# Reading the helical face of an exodeoxyribonuclease 7 small subunit

The target is the small subunit of exodeoxyribonuclease 7 from Ahniella.

Target sequence: MSHTEPLAPQAFESALRELEQLVQQLQAGQMPLQESLQAFERGIGLYRQCQGLLEQAELKIRQIQEHDLNAGPTASPDAS

Starting binder design: MKEIIEFIYRQLKEAYALFKSGKPTSEEAKRPFKPVIALFREVMKQFKKENPEEAEEVEEESEEIIEEFFKQ

Predicted structure:
């Protein structure tokens, strides 16, 4: 497990784990309905985070590919 | 009561819409979806305990939405 930096993998895994913890809390059967509804809403938010992280990763890859194409025959370094 | 039913439906439909929009890596997009469905089913269990007649209505309609997800 090297600490290379692919886009947001730790945030994605953390959101998934929190989702699973919410499921475990509800499966314990000790939450009243109002708290269960709040947990479900929180779970939807975590799901949205996961989808957004995947979209951001795709955009980053597309950005890198476009930079390679623009580099062209003069492989000059970026200003930034 | 009706507000709770509408809330549950709205949240489930939002999750479905987000699931469909996650096309770039469909297997990774599906990974968070299973726990969302599990959350929903646990909420329905609790709702059924407290409001059995109203929960049955929501449960039937929600299961149709869930089955549509898996049929894709």
């Amino acid at each position: 497990m090297s600490h290379t930096e692919p886009l947001a993998p730790q945030a994605f895994e953390s959101a998934l784990r929190e989702l699973e913890q919410l499921v475990q809390q509800l499966q314990a059967g000790q939450m009243p309905l109002q708290e269960s509804l709040q947990a479900f809403e929180r779970g939807i938010g975590l799901y949205r985070q996961c989808q957004g992280l995947l979209e951001q990763a795709e955009l980053k890859i597309r950005q890198i590919q476009e930079h390679d194409l623009n580099a062209g025959p003069t492989a000059s370094p970026d200003a930034s | 009561m009706k507000e709770i039913i509408e809330f549950i439906y709205r949240q489930l439909k939002e999750a479905y819409a987000l699931f469909k929009s996650g096309k770039p890596t469909s297997e990774e997009a599906k990974r968070p979806f299973k726990p969302v469905i599990a959350l929903f089913r646990e909420v329905m269990k609790q709702f059924k305990k407290e409001n059995p007649e109203e929960a049955e209505e929501v449960e039937e309609e929600s299961e149709e939405i869930i089955e549509e997800f898996f049929k894709q």

Both the structures and the verdicts on binding here are computed, read from predicted complexes and the scores of their interfaces, not measured.

## Glu14, Glu50 and the middle of helix 2

The first design changes the starting binder, our first template, with Glu14Pro + Pro24Glu + Glu50Leu. Glu14, in helix 1, packs against target Ile44 and forms a salt bridge with target Arg48. Pro24 lies in the loop between the helices and has no steady partner on the target. Glu50, near the end of helix 2, packs on target Leu33, and its side chain hydrogen-bonds to that residue's backbone. The predicted effect of the combination on binding is unfavorable, so the template stays. Pro14 only grazes Arg48, Glu24 still finds no steady partner, and Leu50 keeps the packing on Leu33 without the hydrogen bond. Proline fits poorly inside a helix, which may be part of the reason, though the three substitutions are not separated.

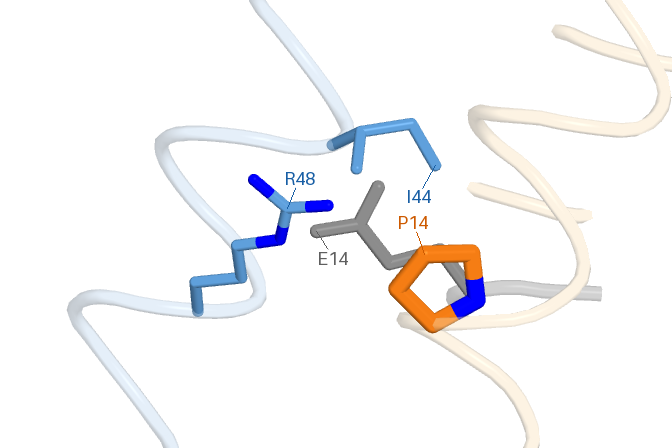
Close-up of Glu14Pro near target Ile44 and Arg48, with the old side chain in gray, the new one in orange and the target's residues in blue. The close-ups each come from a single predicted structure, whose polar contacts are dashed; the description keeps to bonds found in a majority of the models.

The next design carries Val36Ile + Val43His, both in helix 2. In the template, Val36 packs on target Tyr47, while Val43 packs on target Ser36 and Phe40. Swapping in this pair is predicted to leave a far weaker binder of the target, and the template is kept. The model does not settle on a reliable placement, so there are no new contacts to interpret. Histidine is more polar than valine and may suit the greasy surface of Phe40 less well, but isoleucine's share in the result is unknown.

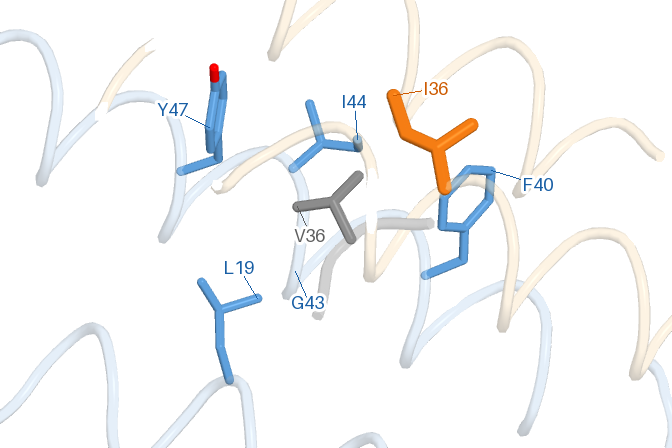
Close-up of Val36Ile laid onto the earlier design's pose, with target Leu19, Phe40, Gly43, Ile44 and Tyr47.

## Gln11, Phe19 and their neighbors across the helices

Here the substitutions are Gln11Phe + Arg31Phe + Phe33Val. Gln11, in helix 1, packs on target Phe40, Glu41 and Ile44. Arg31, early in helix 2, packs on target Leu16, and nearby Phe33 makes only slight contact with target Tyr47. The combination appears strongly detrimental to predicted binding, and the template is unchanged. Again the complex is not placed with any certainty, so the contacts cannot explain the loss. One possibility is that phenylalanine is too bulky at position 11.

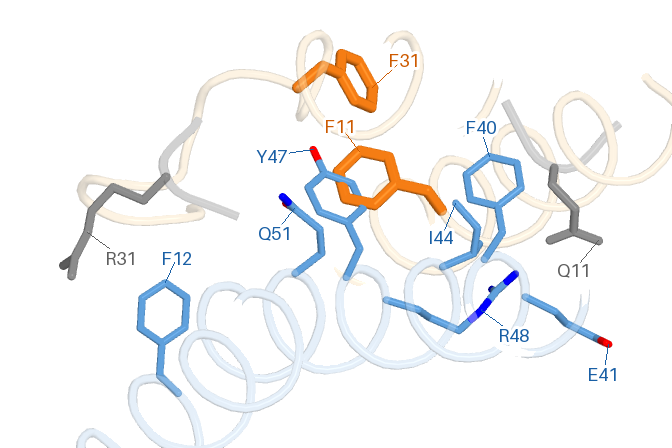
Close-up of Arg31Phe and Gln11Phe laid onto the earlier design's pose, with target Phe12, Phe40, Glu41, Ile44, Tyr47, Arg48 and Gln51.

Another design pairs Phe19Glu, toward the end of helix 1, with Phe40Ile in helix 2. The template's Phe19 packs on target Tyr47, and the binder's Phe40 packs on the target's own Phe40. For this variant, predicted affinity is decreased relative to the template, which therefore remains in place. Neither new side chain has a dependable position in the model. Glutamate puts a negative charge where an aromatic ring had met Tyr47, a plausible reason for the loss, though the isoleucine could contribute as well.

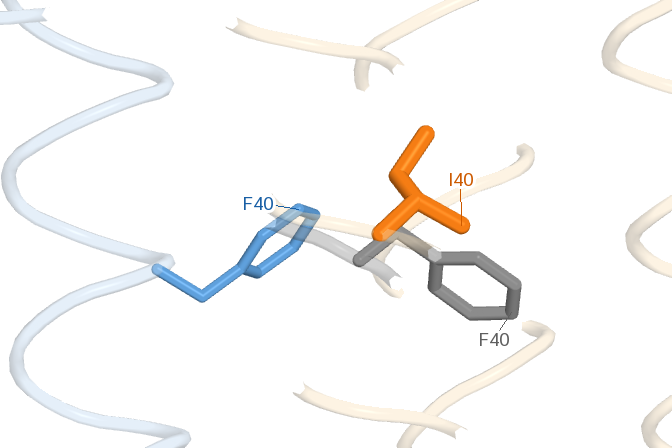
Close-up of Phe40Ile on the binder, with target Phe40.

The following design combines Gln11Met + Glu14Lys + Glu50Thr. In the template, Gln11 lies against target Phe40, Glu41 and Ile44; Glu14 packs on Ile44 and pairs with Arg48; and Glu50 packs on Leu33 and hydrogen-bonds to its backbone. If we introduce these three, what we should see is steady binding, by prediction, and the template is not replaced. Met11 keeps all of Gln11's packing. Lys14 loses the salt bridge and just brushes Ile44, Thr50 has only a light touch on Leu33, and Ala29 loses its backbone hydrogen bond to target Gln51. Methionine is close to glutamine in size, which probably helps it fill the same space.

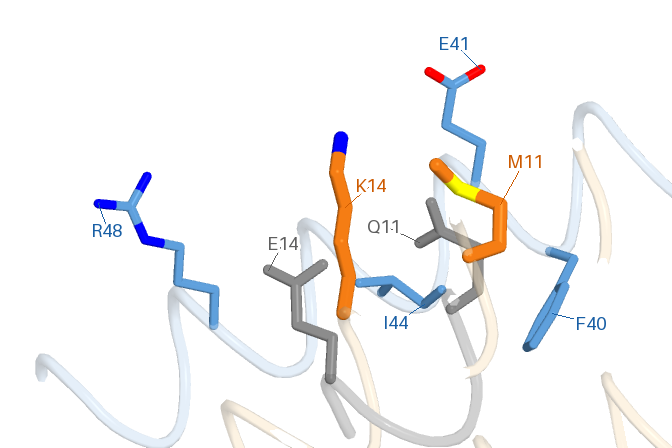
Close-up of Gln11Met and Glu14Lys, with target Phe40, Glu41, Ile44 and Arg48.

## Positions 15 and 35, and the ends of the helices

Next come Ala15Ser + Pro35Ala. Ala15, in helix 1, makes marginal contact with target Ile44 and Tyr47. Pro35, in helix 2, packs on target Leu19. Following this pair of substitutions, the binder is predicted to bind the target much more strongly, and the design becomes the new template. Ser15 now packs on Tyr47, and its backbone hydrogen-bonds to that residue. Ala35 keeps the packing on Leu19. Elsewhere, Gln11 gains a hydrogen bond to Arg48, while Glu14 loses its packing on Ile44. Alanine suits a helix better than proline does, a likely help, but the pair was not split.

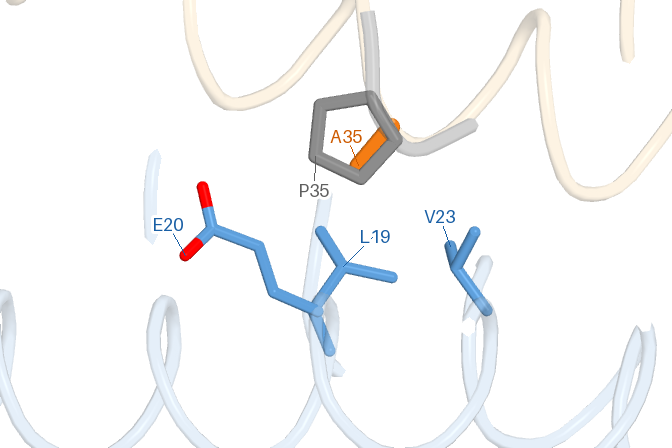
Close-up of Pro35Ala, with target Leu19, Glu20 and Val23.

On this template, the next design makes Phe7Glu + Glu42Ala. Phe7, near the start of helix 1, packs on target Phe40 and Glu41. Glu42, in helix 2, packs on target Leu26 and Gln27. The expected effect on binding is null, and the template carries on unchanged. Glu7 has no steady partner, whereas Ala42 still packs on Leu26 and Gln27. The side chain of Gln46 gains hydrogen bonds to Ser36 and to the backbone of Met31, which may offset the loss of Phe7's packing.

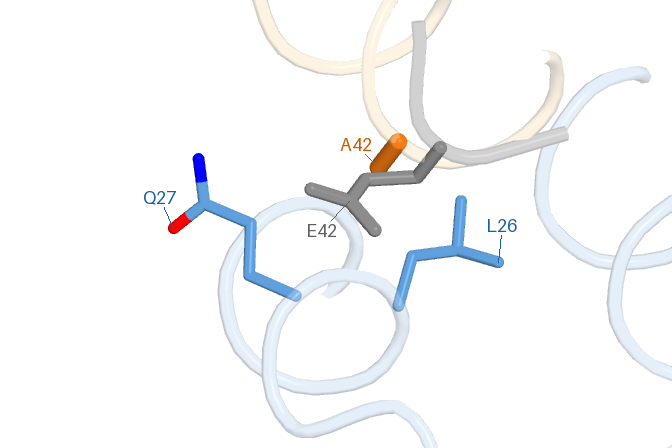
Close-up of Glu42Ala, with target Leu26 and Gln27.

The next design returns to position 15 with Ser15Tyr, joined by Arg31His in helix 2. Ser15 packs on target Tyr47 and hydrogen-bonds to it through its backbone. Arg31 packs on Leu16 and forms a salt bridge with target Glu20. Swapping in Ser15Tyr + Arg31His should, by prediction, leave a far weaker binder, and the template holds. The modelled complex is too uncertain to show where either side chain goes. Tyrosine is much larger than serine and may not fit at this close contact, although losing arginine's full charge could also matter.

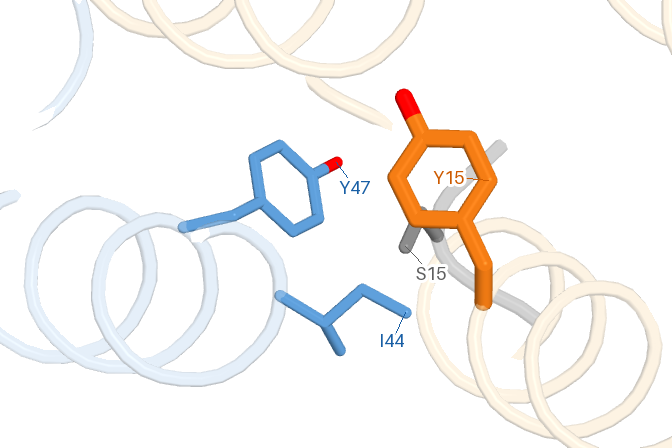
Close-up of Ser15Tyr, with target Ile44 and Tyr47.

## Helix 2 along the target's leucines and Phe40

This design carries Phe33Tyr + Leu39Met + Glu50Gln, all in helix 2. Phe33 packs on target Tyr47; Leu39 packs on target Leu19, Leu22, Val23, Phe40 and Gly43; and Glu50 packs on Leu33. Together they appear strongly detrimental to predicted binding, so the template is retained. Tyr33 has only a faint contact with Tyr47. Met39 gives up Leu19 but reaches Leu26, and Gln50 stays on Leu33. Gln11 also loses its packing on Phe40. These modest shifts do not account for so large a drop.

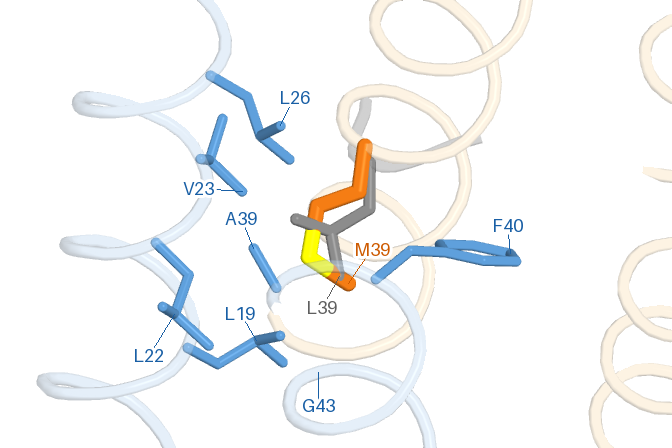
Close-up of Leu39Met, with target Leu19, Leu22, Val23, Leu26, Ala39, Phe40 and Gly43.

Now the substitutions are Ile8Val + Glu42Ala + Phe47Leu. Ile8, in helix 1, packs on target Leu37 and Phe40. In helix 2, Glu42 packs on Leu26 and Gln27, and Phe47 packs on Leu33. For this variant, computed affinity is increased relative to the template, and it takes over as the new template. Val8 keeps Phe40 but not Leu37, while Ala42 and Leu47 keep their predecessors' contacts. Arg31 adds a salt bridge with target Glu13, and Gln46 hydrogen-bonds to Ser36 and to the backbone of Met31. Ala42 probably suits Leu26 better than a charged glutamate, but the gain belongs to the set.

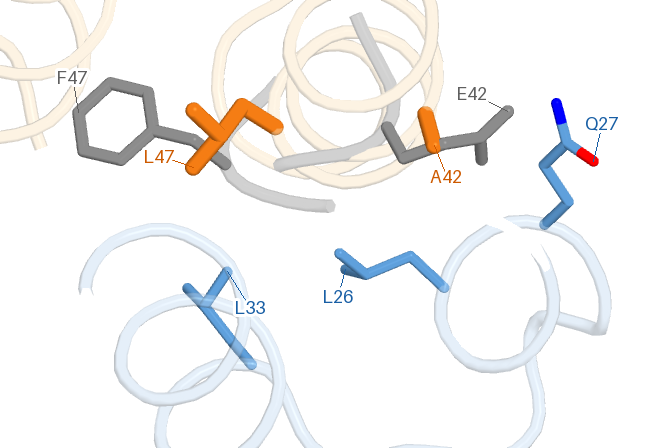
Close-up of Glu42Ala and Phe47Leu, with target Leu26, Gln27 and Leu33.

From there, a design trims two side chains with Val8Ala + Ala38Gly. Val8 packs on target Phe40, and Ala38, in helix 2, packs on target Val23. If we introduce both, the prediction is steady binding, and the template does not change. Ala8 still packs on Phe40, while Gly38 has only fleeting contact with Val23 and Gln27. The side chains removed are small, which may be why so little changes.

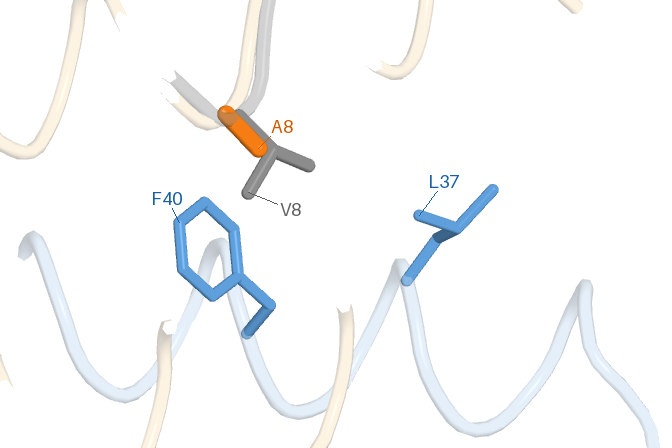
Close-up of Val8Ala, with target Leu37 and Phe40.

## The Arg48 side and the outer end of the site

Two helix 1 positions change next, with Gln11Phe + Leu18Tyr. Gln11 packs on target Phe40 and Ile44 and hydrogen-bonds to target Arg48; Leu18 packs on target Gln51. Following these substitutions, the binder is predicted to bind much more weakly, and the template stays. Phe11 packs on Ile44 and Tyr47, losing both Phe40 and the hydrogen bond to Arg48. Tyr18 keeps Gln51 and adds Glu55. Phenylalanine cannot replace glutamine's side-chain polarity, and its bulk may also be unwelcome here.

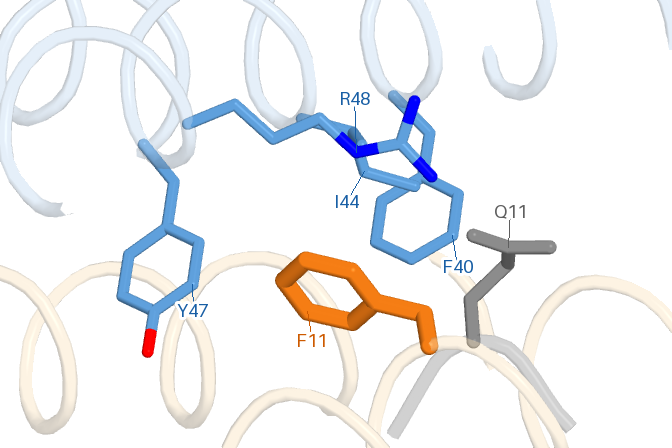
Close-up of Gln11Phe, with target Phe40, Ile44, Tyr47 and Arg48.

The next design tests Gln11Glu + Phe19Lys. Gln11 has the same partners as before, and Phe19 makes a backbone hydrogen bond to target Tyr47. The predicted effect on binding is strongly unfavorable, and the template is kept. Glu11 gains a salt bridge with Arg48 but loses the packing on Phe40 and Ile44, and Lys19 has no steady partner. Arg31 also loses its salt bridge with Glu13. A new charge pair evidently does not make up for the rest in the model, perhaps because the packing it replaces matters more.

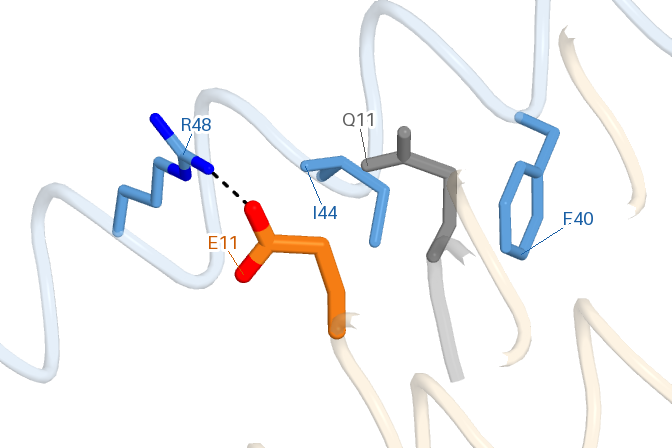
Close-up of Gln11Glu, with target Phe40, Ile44 and Arg48.

At the start of helix 2, Glu28Arg is joined by Phe33Tyr. Glu28 packs on target Phe12 but sits near the like charge of target Glu13; Phe33 packs on Tyr47. Swapping in the pair is expected to leave an equally good binder, and the template remains. Arg28 forms a salt bridge with Glu13, but Arg31 loses its own bridge to that residue, so the two changes may cancel. Tyr33 retains the packing on Tyr47.

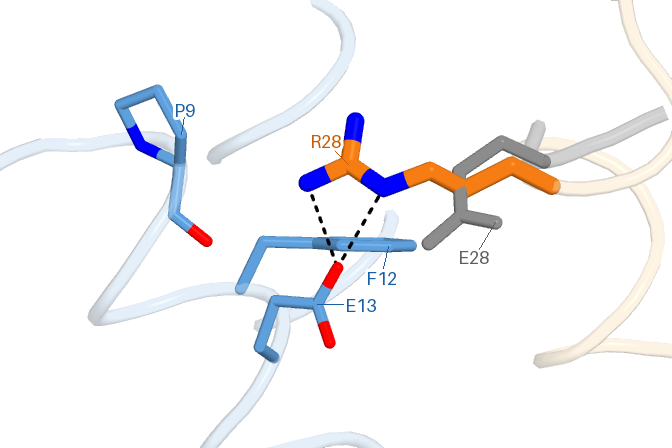
Close-up of Glu28Arg, with target Pro9, Phe12 and Glu13.

Another helix 2 design makes Leu39Met + Glu50Tyr. Leu39 packs on target Leu19, Leu22, Val23, Phe40 and Gly43, while Glu50 has minimal contact with Leu33. The combination appears beneficial to predicted binding, and it becomes the template. Met39 gives up Leu22 but gains Leu26 and Ile44, and Tyr50 now packs on Leu33. Arg31 loses its salt bridge with Glu13. Tyrosine's large aromatic ring offers Leu33 more surface than glutamate does, a plausible source of some of the gain.

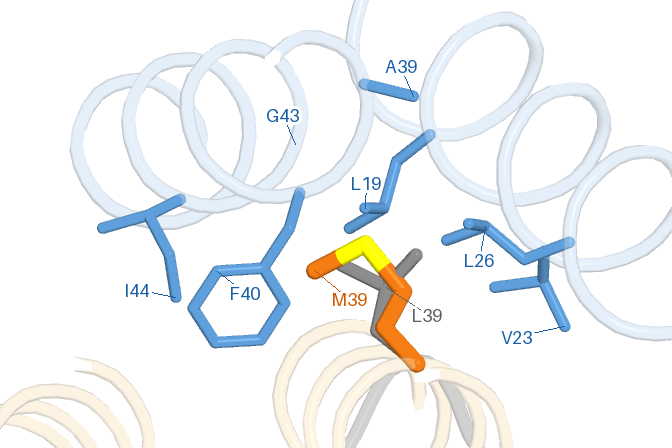
Close-up of Leu39Met, with target Leu19, Val23, Leu26, Ala39, Phe40, Gly43 and Ile44.

The next design combines Glu14Ile + Phe33Tyr. Glu14 holds its salt bridge with target Arg48, and Phe33 packs on Tyr47. For this variant, predicted affinity is matched to the template, which is not replaced. Ile14 barely meets Arg48, Leu18 loses its packing there, and Tyr33 still packs on Tyr47. The salt bridge may therefore contribute little to the predicted result.

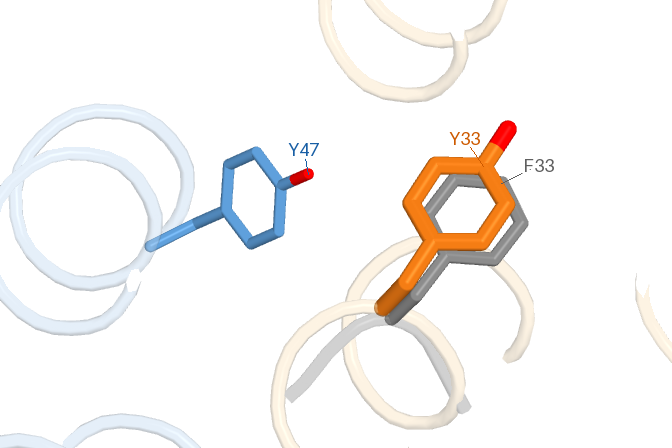
Close-up of Phe33Tyr, with target Tyr47.

The overall best is thus the design that introduced Leu39Met + Glu50Tyr, on top of Ala15Ser, Pro35Ala, Ile8Val, Glu42Ala and Phe47Leu. It is predicted to bind far better than the starting design, with a confidently modelled interface.

Final binder design: MKEIIEFVYRQLKESYALFKSGKPTSEEAKRPFKAVIAMFRAVMKQLKKYNPEEAEEVEEESEEIIEEFFKQ

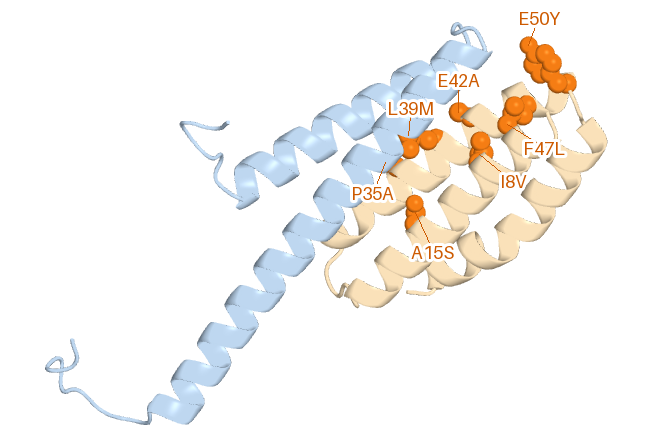
The whole final complex, with the target in pale blue, the binder in pale orange and the side chains that differ from the start as orange spheres.

## What this target wants from a binder

The predictions favor a greasy stripe along helix 2. Position 39 is its center, lying against target Leu19, Val23, Leu26, Phe40, Gly43 and Ile44. It wants a flexible hydrophobic side chain: leucine and methionine both serve, though methionine appears in one much weaker design as well as in the best one. Alanine suits positions 35 and 42, and leucine at 47 and tyrosine at 50 both pack on Leu33. Position 33 accepts phenylalanine or tyrosine against Tyr47.

On helix 1, position 15 favors a small residue, while tyrosine there belongs to a much weaker design. Position 19 is best left as phenylalanine, since both designs that put a charge there are predicted to be weaker. Position 11 does well with glutamine, and methionine is tolerated; phenylalanine and glutamate appear only in much weaker combinations. Position 8 needs little more than a small hydrophobic side chain.

Charge seems secondary. The salt bridge from Glu14 to Arg48 can be lost without a predicted penalty, though proline at that position is best avoided. Arg31 is worth keeping beside Leu16 and Glu20, because both designs that replace it are predicted to be much weaker. Since every design changes more than one residue, these remain leanings, not isolated effects.